The target is S23 ribosomal protein from Bacteroidales.

Target sequence: MHLYAFERLDVWQVSRAFVKEVYRLLAQFPDFEMYNLTNQIRRAAVSVSLNIAEGTSRNSLKEQSRFSEVAYGSLLEVHCSLLIAKDLGYIDENDLSGISVRIQELSNKLNALKQSQIKRSEIQQQTNKQINN

Starting minibinder sequence: SDESAKLKAFLQGLRQIFRARMKKQEGTINDAIADFKADAAEAKKTDPAKAKEYEAVVKPYEGYKAELKDRKDGTEKIFDVLIAAQ

Modelled complex:
């Protein structure tokens, strides 16, 4: 069985669970939101997972960190949109509290990944400069 | 009413957070595109095959930038409707 590098990443597996949980909540939304709020949340949630995966395919740590940052922005976008959904009565406080635990977990892992990629990128750049001397 | 004013203020705050995040994402993508184009231009001097590799990675970034803009526009319309209703 072939496994891509991103499949071995804990943060990517957590993002899969997050997307599944988001889809479960979206099933509660009224049909008239299908091409409106539901669509916006769905696209943003999937963007989290796809950007994590896309980053692992890049050779450059600088590029990897950029995809991690975009994934993080999409995660916050979902959070903001779910607050709207709660205000509209599409989800209740228990729903929001449950998904917020997953958002916090994923946020922590994305921030750790991004910082690791930045730090390793800086070390690689310093090593390259020393070699040229 | 007081509750309507509170909800309106909440929605306006969320809108500003959303805008700030979209701006940061767009800036990050723009920086990546610029770096790849500069890398491609430099590589053309000595390694045309490498230059084509750098040029090829720009397209996915441009696609994502277009997706973000479309999502932003759709969400702005949602905020427009919700805030006007208050």
């Amino acid at each position: 069985m072939h496994l891509y590098a991103f499949e071995r990443l804990d943060v990517w597996q957590v993002s899969r669970a997050f997307v599944k949980e988001v889809y479960r909540l979206l099933a509660q939304f009224p049909d008239f939101e299908m091409y409106n709020l539901t669509n916006q949340i769905r696209r943003a949630a999937v963007s989290v997972s796809l950007n994590i995966a896309e980053g692992t395919s890049r050779n450059s740590l600088k590029e990897q960190s950029r995809f991690s940052e975009v994934a993080y922005g999409s995660l916050l976008e979902v959070h903001c949109s779910l607050l709207i959904a709660k205000d509209l009565g599409y989800i209740d406080e228990n729903d929001l509290s449950g998904i917020s635990v997953r958002i916090q977990e994923l946020s922590n892992k994305l921030n750790a990944l991004k910082q690791s990629q930045i730090k390793r990128s800086e070390i690689q750049q310093q090593t390259n400069k020393q070699i040229n001397n | 009413s007081d509750e309507s004013a509170k909800l309106k203020a909440f929605l306006q705050g969320l809108r500003q957070i959303f805008r700030a995040r979209m701006k940061k994402q767009e800036g990050t993508i723009n920086d990546a595109i610029a770096d790849f184009k500069a890398d491609a231009a430099e590589a053309k001097k000595t390694d045309p095959a490498k230059a084509k590799e750098y040029e090829a990675v720009v397209k996915p970034y441009e696609g994502y930038k277009a997706e973000l803009k479309d999502r932003k526009d759709g969400t702005e319309k949602i905020f427009d409707v919700l805030i006007a209703a208050q």

All structures and effects on binding described here are computed, not measured.

## Candidate 1: V57E

Val57, on the binder's second helix, rests against Arg58 in a target loop. What does V57E do?

This candidate outperforms the starting design in silico by a wide margin and becomes the running best. Glu57 forms a salt bridge with Arg58, despite lying near the target's Glu63, and binder Arg71 gains a hydrogen bond to target Ser74. A polar partner probably suits the arginine better than valine does.

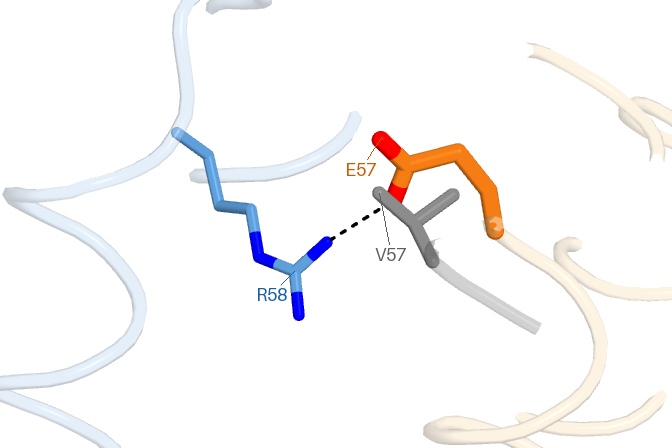
V57E beside target Arg58, with the old side chain in gray, the new one in orange and the target in blue. Here and below, any dashes link polar atoms that lie close in one sampled model; the discussion ignores those that don't recur across predictions.

## Candidate 2: P60E

Binder Pro60, also on the second helix, makes no lasting contact with the target. How does P60E fare?

The calculation disfavors it, so proline stays. Glu60 pairs with target Arg58 but also approaches target Glu54, and binder Thr28 loses contact with target Val70. Repulsion between the glutamates may outweigh a second salt bridge to an arginine that already has a partner.

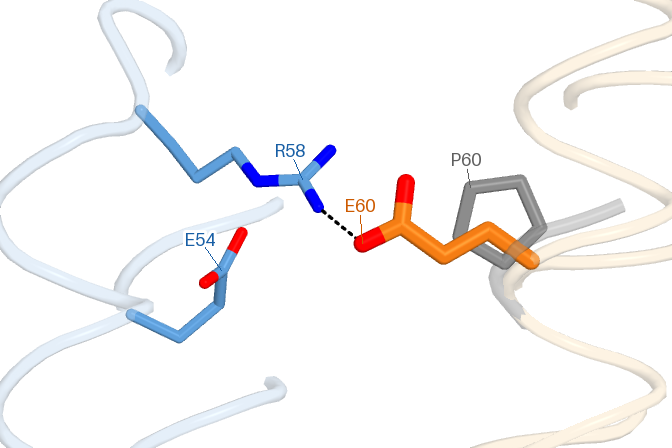
P60E with target Glu54 and Arg58.

## Candidate 3: R21N

On the binder's first helix, Arg21 forms a salt bridge with target Glu69 and lies against Gly73 and Leu76. What follows from R21N?

The candidate is expected to be a stronger binder, and R21N joins V57E in the running best. Asn21 gives up the salt bridge, keeps both other contacts and hydrogen-bonds to the Gly73 backbone.

Elsewhere, binder Gln25 shifts its hydrogen bonds from target Val70 and Ser74 to Gly73 and Glu77. Binder Tyr61 gains one to target Glu63, while binder Arg71 loses its bond to Ser74. A shorter, uncharged residue may fit better against this stretch of target helix.

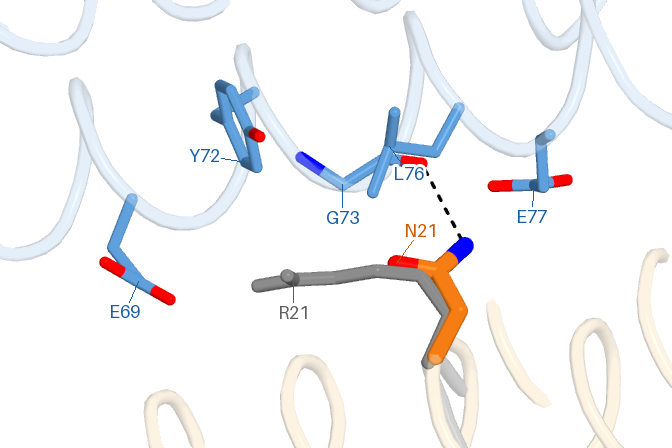
R21N with target Glu69, Tyr72, Gly73, Leu76 and Glu77.

## Candidate 4: K24G

Lys24, on the binder's first helix, lies against target Glu69 in a salt bridge. What happens when K24G removes the side chain?

Predicted binding is about the same, and the running best stands. Gly24 has no lasting target contact, while binder Gln25 regains its hydrogen bond to target Ser74. The salt bridge apparently adds little.

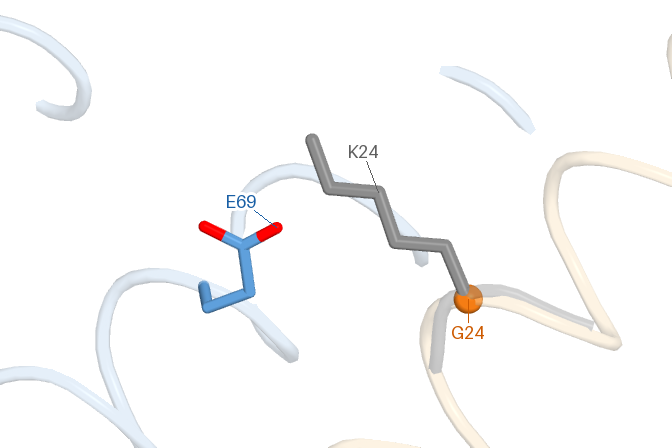
K24G beside target Glu69.

## Candidate 5: E57Q

Binder Glu57 forms a salt bridge with target Arg58. How does E57Q, which keeps the shape but removes the charge, compare?

The two come out roughly level in silico, and Glu57 is retained. Gln57 hydrogen-bonds to the same arginine, suggesting that a polar group able to reach it matters more than a negative charge.

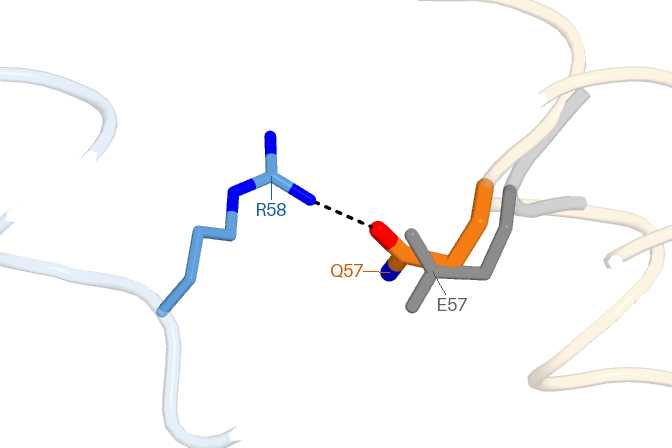
E57Q beside target Arg58.

## Candidate 6: K24R

Binder Lys24 pairs with target Glu69. What does K24R, with its larger positive group, do?

The calculation shows no real preference, so lysine stays. Arg24 only grazes target Glu69 and Leu76, and binder Tyr64 loses a hydrogen bond to target Glu54. As with glycine, the salt bridge seems dispensable.

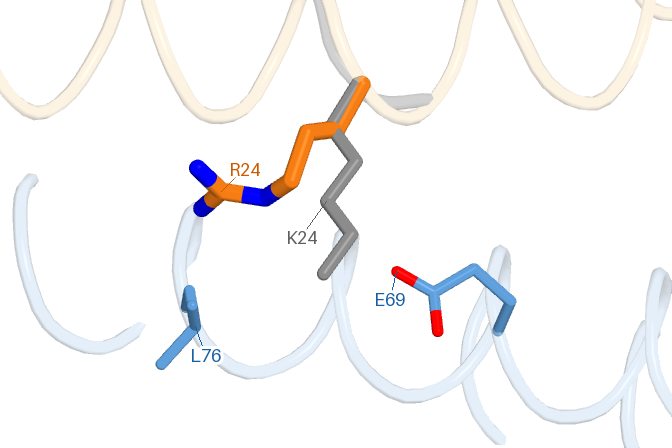
K24R with target Glu69 and Leu76.

## Candidate 7: D31N

Asp31, on the binder's first helix, makes only glancing contact with target Arg66. What is the effect of D31N?

Binding is expected to stay much the same, and the mutation is not kept. Asn31 meets Arg66 just as lightly, so the charge probably has little work to do here.

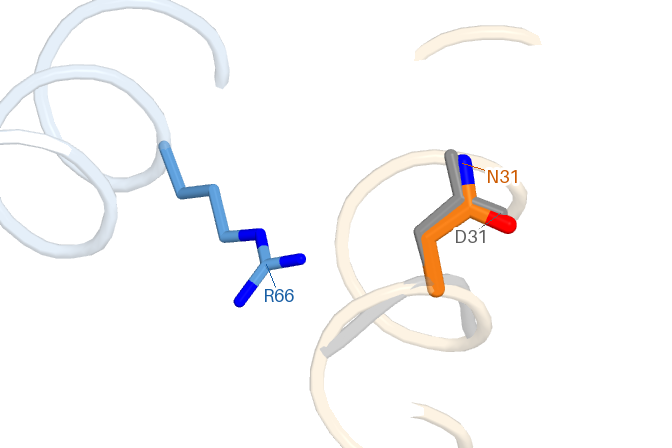
D31N beside target Arg66.

## Candidate 8: N21I

Binder Asn21 touches target Gly73 and Leu76 and hydrogen-bonds to the glycine's backbone. How does the nonpolar mutation N21I fare?

It performs about as well in silico, and Asn21 remains. Ile21 loses the hydrogen bond but nestles against target Gly73, Leu76 and Glu77. Binder Phe18 gains contact with target Cys80, and binder Gln25 bonds to target Ser74. Either these contacts compensate, or the backbone bond matters less than a compact, neutral side chain.

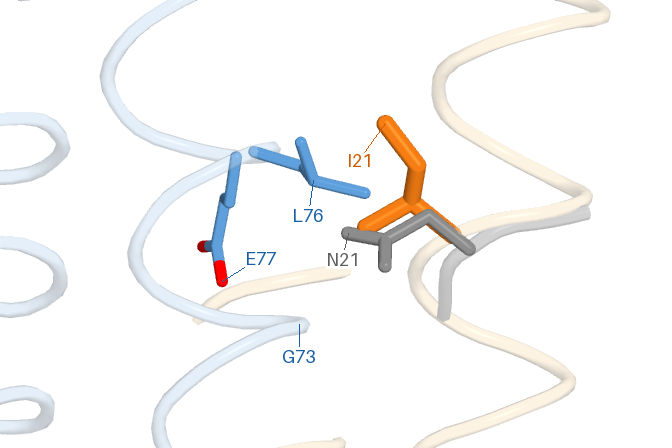
N21I with target Gly73, Leu76 and Glu77.

## Candidate 9: F18D

Phe18, on the binder's first helix, just brushes target Glu77. What comes of F18D?

The calculation strongly disfavors this candidate, and it is dropped. It cannot be placed reliably on the target, so its contacts are unknown. A negative charge near Glu77 and the loss of a large hydrophobic ring could both contribute.

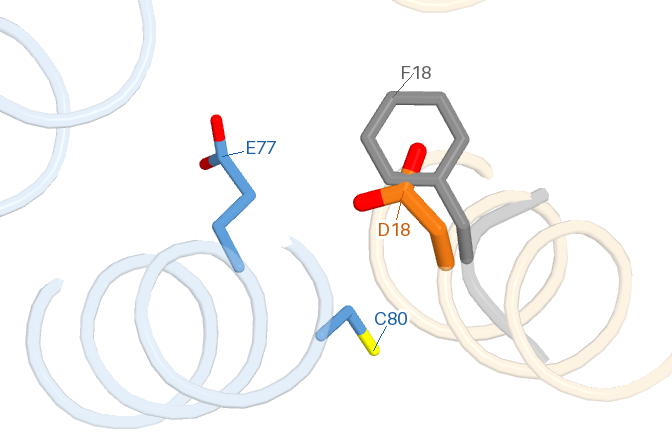
F18D overlaid on the running best's pose, with target Glu77 and Cys80.

## Candidate 10: Q25S

Gln25, on the binder's first helix, sits against target Gly73 and hydrogen-bonds to its backbone and to Glu77. What does shortening it with Q25S do?

Little changes in predicted binding, and glutamine stays. Ser25 only skims target Val70 and Gly73, while binder Arg71 recovers its hydrogen bond to target Ser74. The glutamine's bonds may offer little net gain over bonds to water.

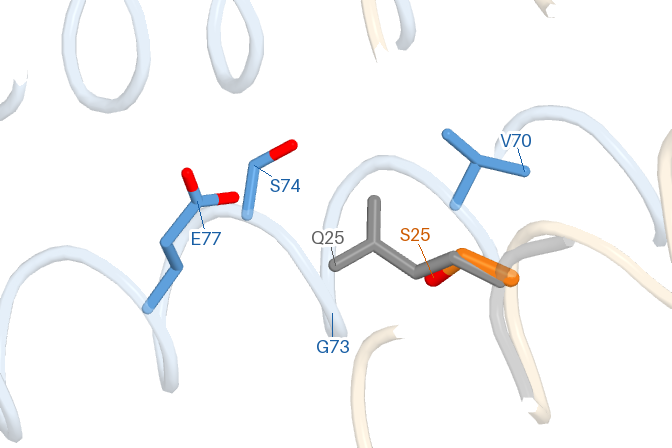
Q25S with target Val70, Gly73, Ser74 and Glu77.

## Candidate 11: N21D

Binder Asn21 contacts target Leu76 and Gly73, bonding to the latter's backbone. How does N21D, similar in size but charged, compare?

A weaker binder is expected, so Asn21 is kept. Asp21 still touches both residues but loses the backbone bond and sits close to target Glu77, while binder Gln25 gains a bond to target Ser74. Since isoleucine also lacks the backbone bond and is tolerated, charge repulsion is the likelier cause.

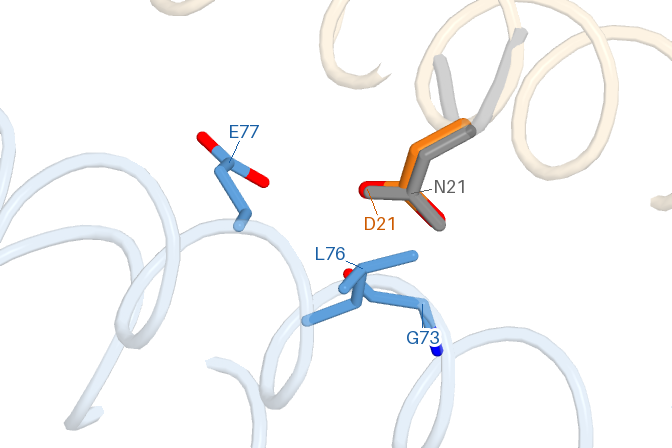
N21D with target Gly73, Leu76 and Glu77.

## Candidate 12: F79I

Phe79, late in the binder's second helix, leans on target Ile84. What happens with F79I?

The candidate roughly matches the running best in silico and is not adopted. Ile79 keeps the Ile84 contact, though binder Leu14 loses touch with target Leu83. A hydrophobic side chain without a ring seems sufficient here.

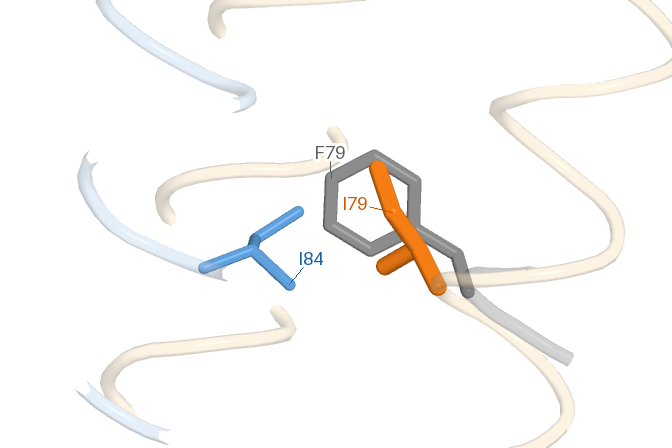
F79I beside target Ile84.

## Candidate 13: F18L

Binder Phe18 has only faint contact with target Glu77. What is the effect of F18L, which keeps the position hydrophobic?

It underperforms in silico, and phenylalanine stays. Leu18 lies against target Glu77 and Cys80, while binder Arg71 no longer fits as closely against Glu77. The contacts do not clearly explain the result. With aspartate also disfavored, the ring may help support the binder's own structure.

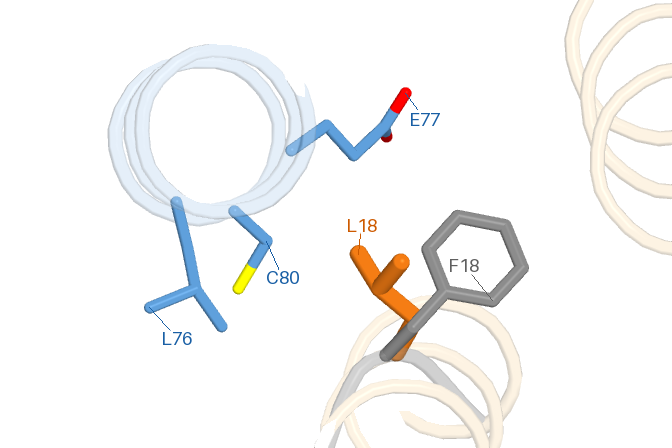
F18L with target Leu76, Glu77 and Cys80.

## Candidate 14: R71Q

Arg71, on the binder's second helix, touches target Arg43, Ala44 and Glu77, with a salt bridge to Glu77 and a backbone hydrogen bond to Gln40. How does R71Q fare?

This candidate is expected to be a far weaker binder and is set aside. No dependable bound structure emerges, so new contacts cannot be assigned. Glutamine probably lacks the reach and charge to engage both sides of this site as arginine does.

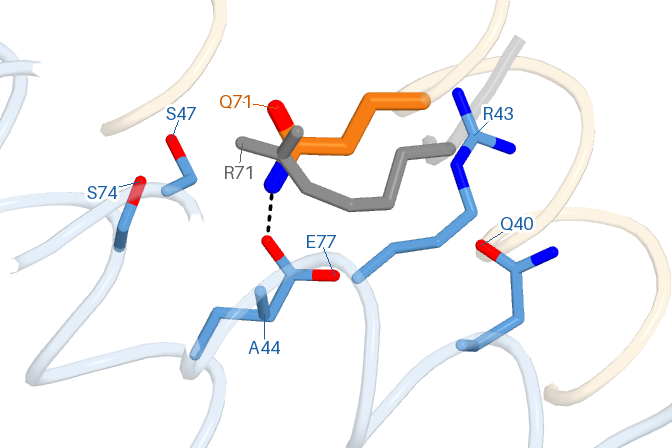
R71Q with target Gln40, Arg43, Ala44, Ser47, Ser74 and Glu77.

## Candidate 15: T28V

Thr28, on the binder's first helix, sits among target Arg66, Glu69 and Val70. What does T28V, trading a hydroxyl for a methyl, do?

The calculation rates the two about equally, and threonine remains. Val28 touches the same residues, suggesting that the small branched shape matters more than the hydroxyl.

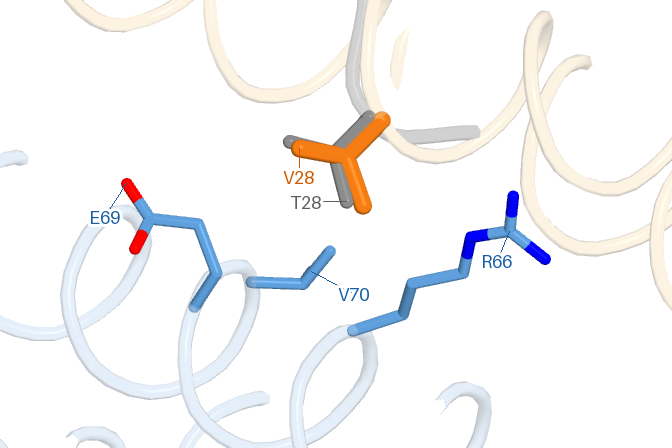
T28V with target Arg66, Glu69 and Val70.

## Candidate 16: F36Q

Phe36, on the binder's first helix, rests against target Glu63. What follows from F36Q?

Predicted binding hardly moves, so the running best is unchanged. Gln36 hydrogen-bonds to Glu63, while binder Ala32 loses contact with target Arg66. The polar bond may roughly offset the lost packing.

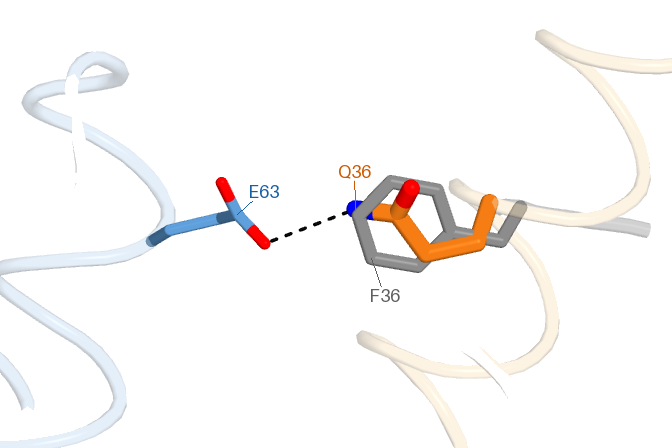
F36Q beside target Glu63.

## What the target wants from a binder

The best design in this series carries V57E and R21N and far outperforms the start in silico.

Final sequence: SDESAKLKAFLQGLRQIFRANMKKQEGTINDAIADFKADAAEAKKTDPAKAKEYEAEVKPYEGYKAELKDRKDGTEKIFDVLIAAQ

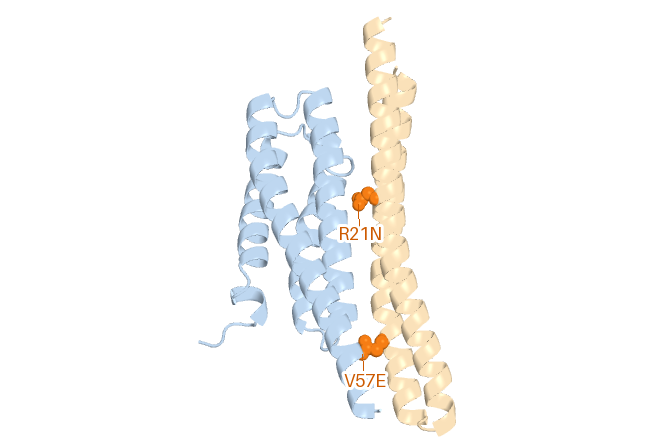
The final complex, with the target in pale blue, the binder in pale orange and the side chains changed by V57E and R21N as orange spheres.

The confidently modelled interface uses both binder helices. Binder Leu14, Ile78, Phe79 and Leu82 cover a hydrophobic target patch that includes Leu37, Cys80, Leu83, Ile84 and Leu88, while binder Tyr61 and Tyr64 meet target Phe67. Binder Asp35 pairs with target Lys62 and Arg66, and binder Glu67 and Asp70 with target Arg43. Of these binder positions only 79 is varied, so the importance of the others is untested.

The predictions favor arginine at binder position 71, facing target Glu77, and phenylalanine at 18 despite its scant target contact. They also favor a long polar side chain at 57, glutamate or glutamine, to meet target Arg58, and a compact neutral one at 21, asparagine or isoleucine, against target Gly73 and Leu76. Binder positions 24, 25, 28, 31, 36 and 79 tolerate the mutations tried.

The predictions disfavor exchanging binder Arg71 or Phe18 for the smaller residues tried, and placing acids at binder positions 18 and 21, near target Glu77, or at 60, near target Glu54. An extra salt bridge does not by itself improve predicted binding, so each charge is best judged together with its neighbors.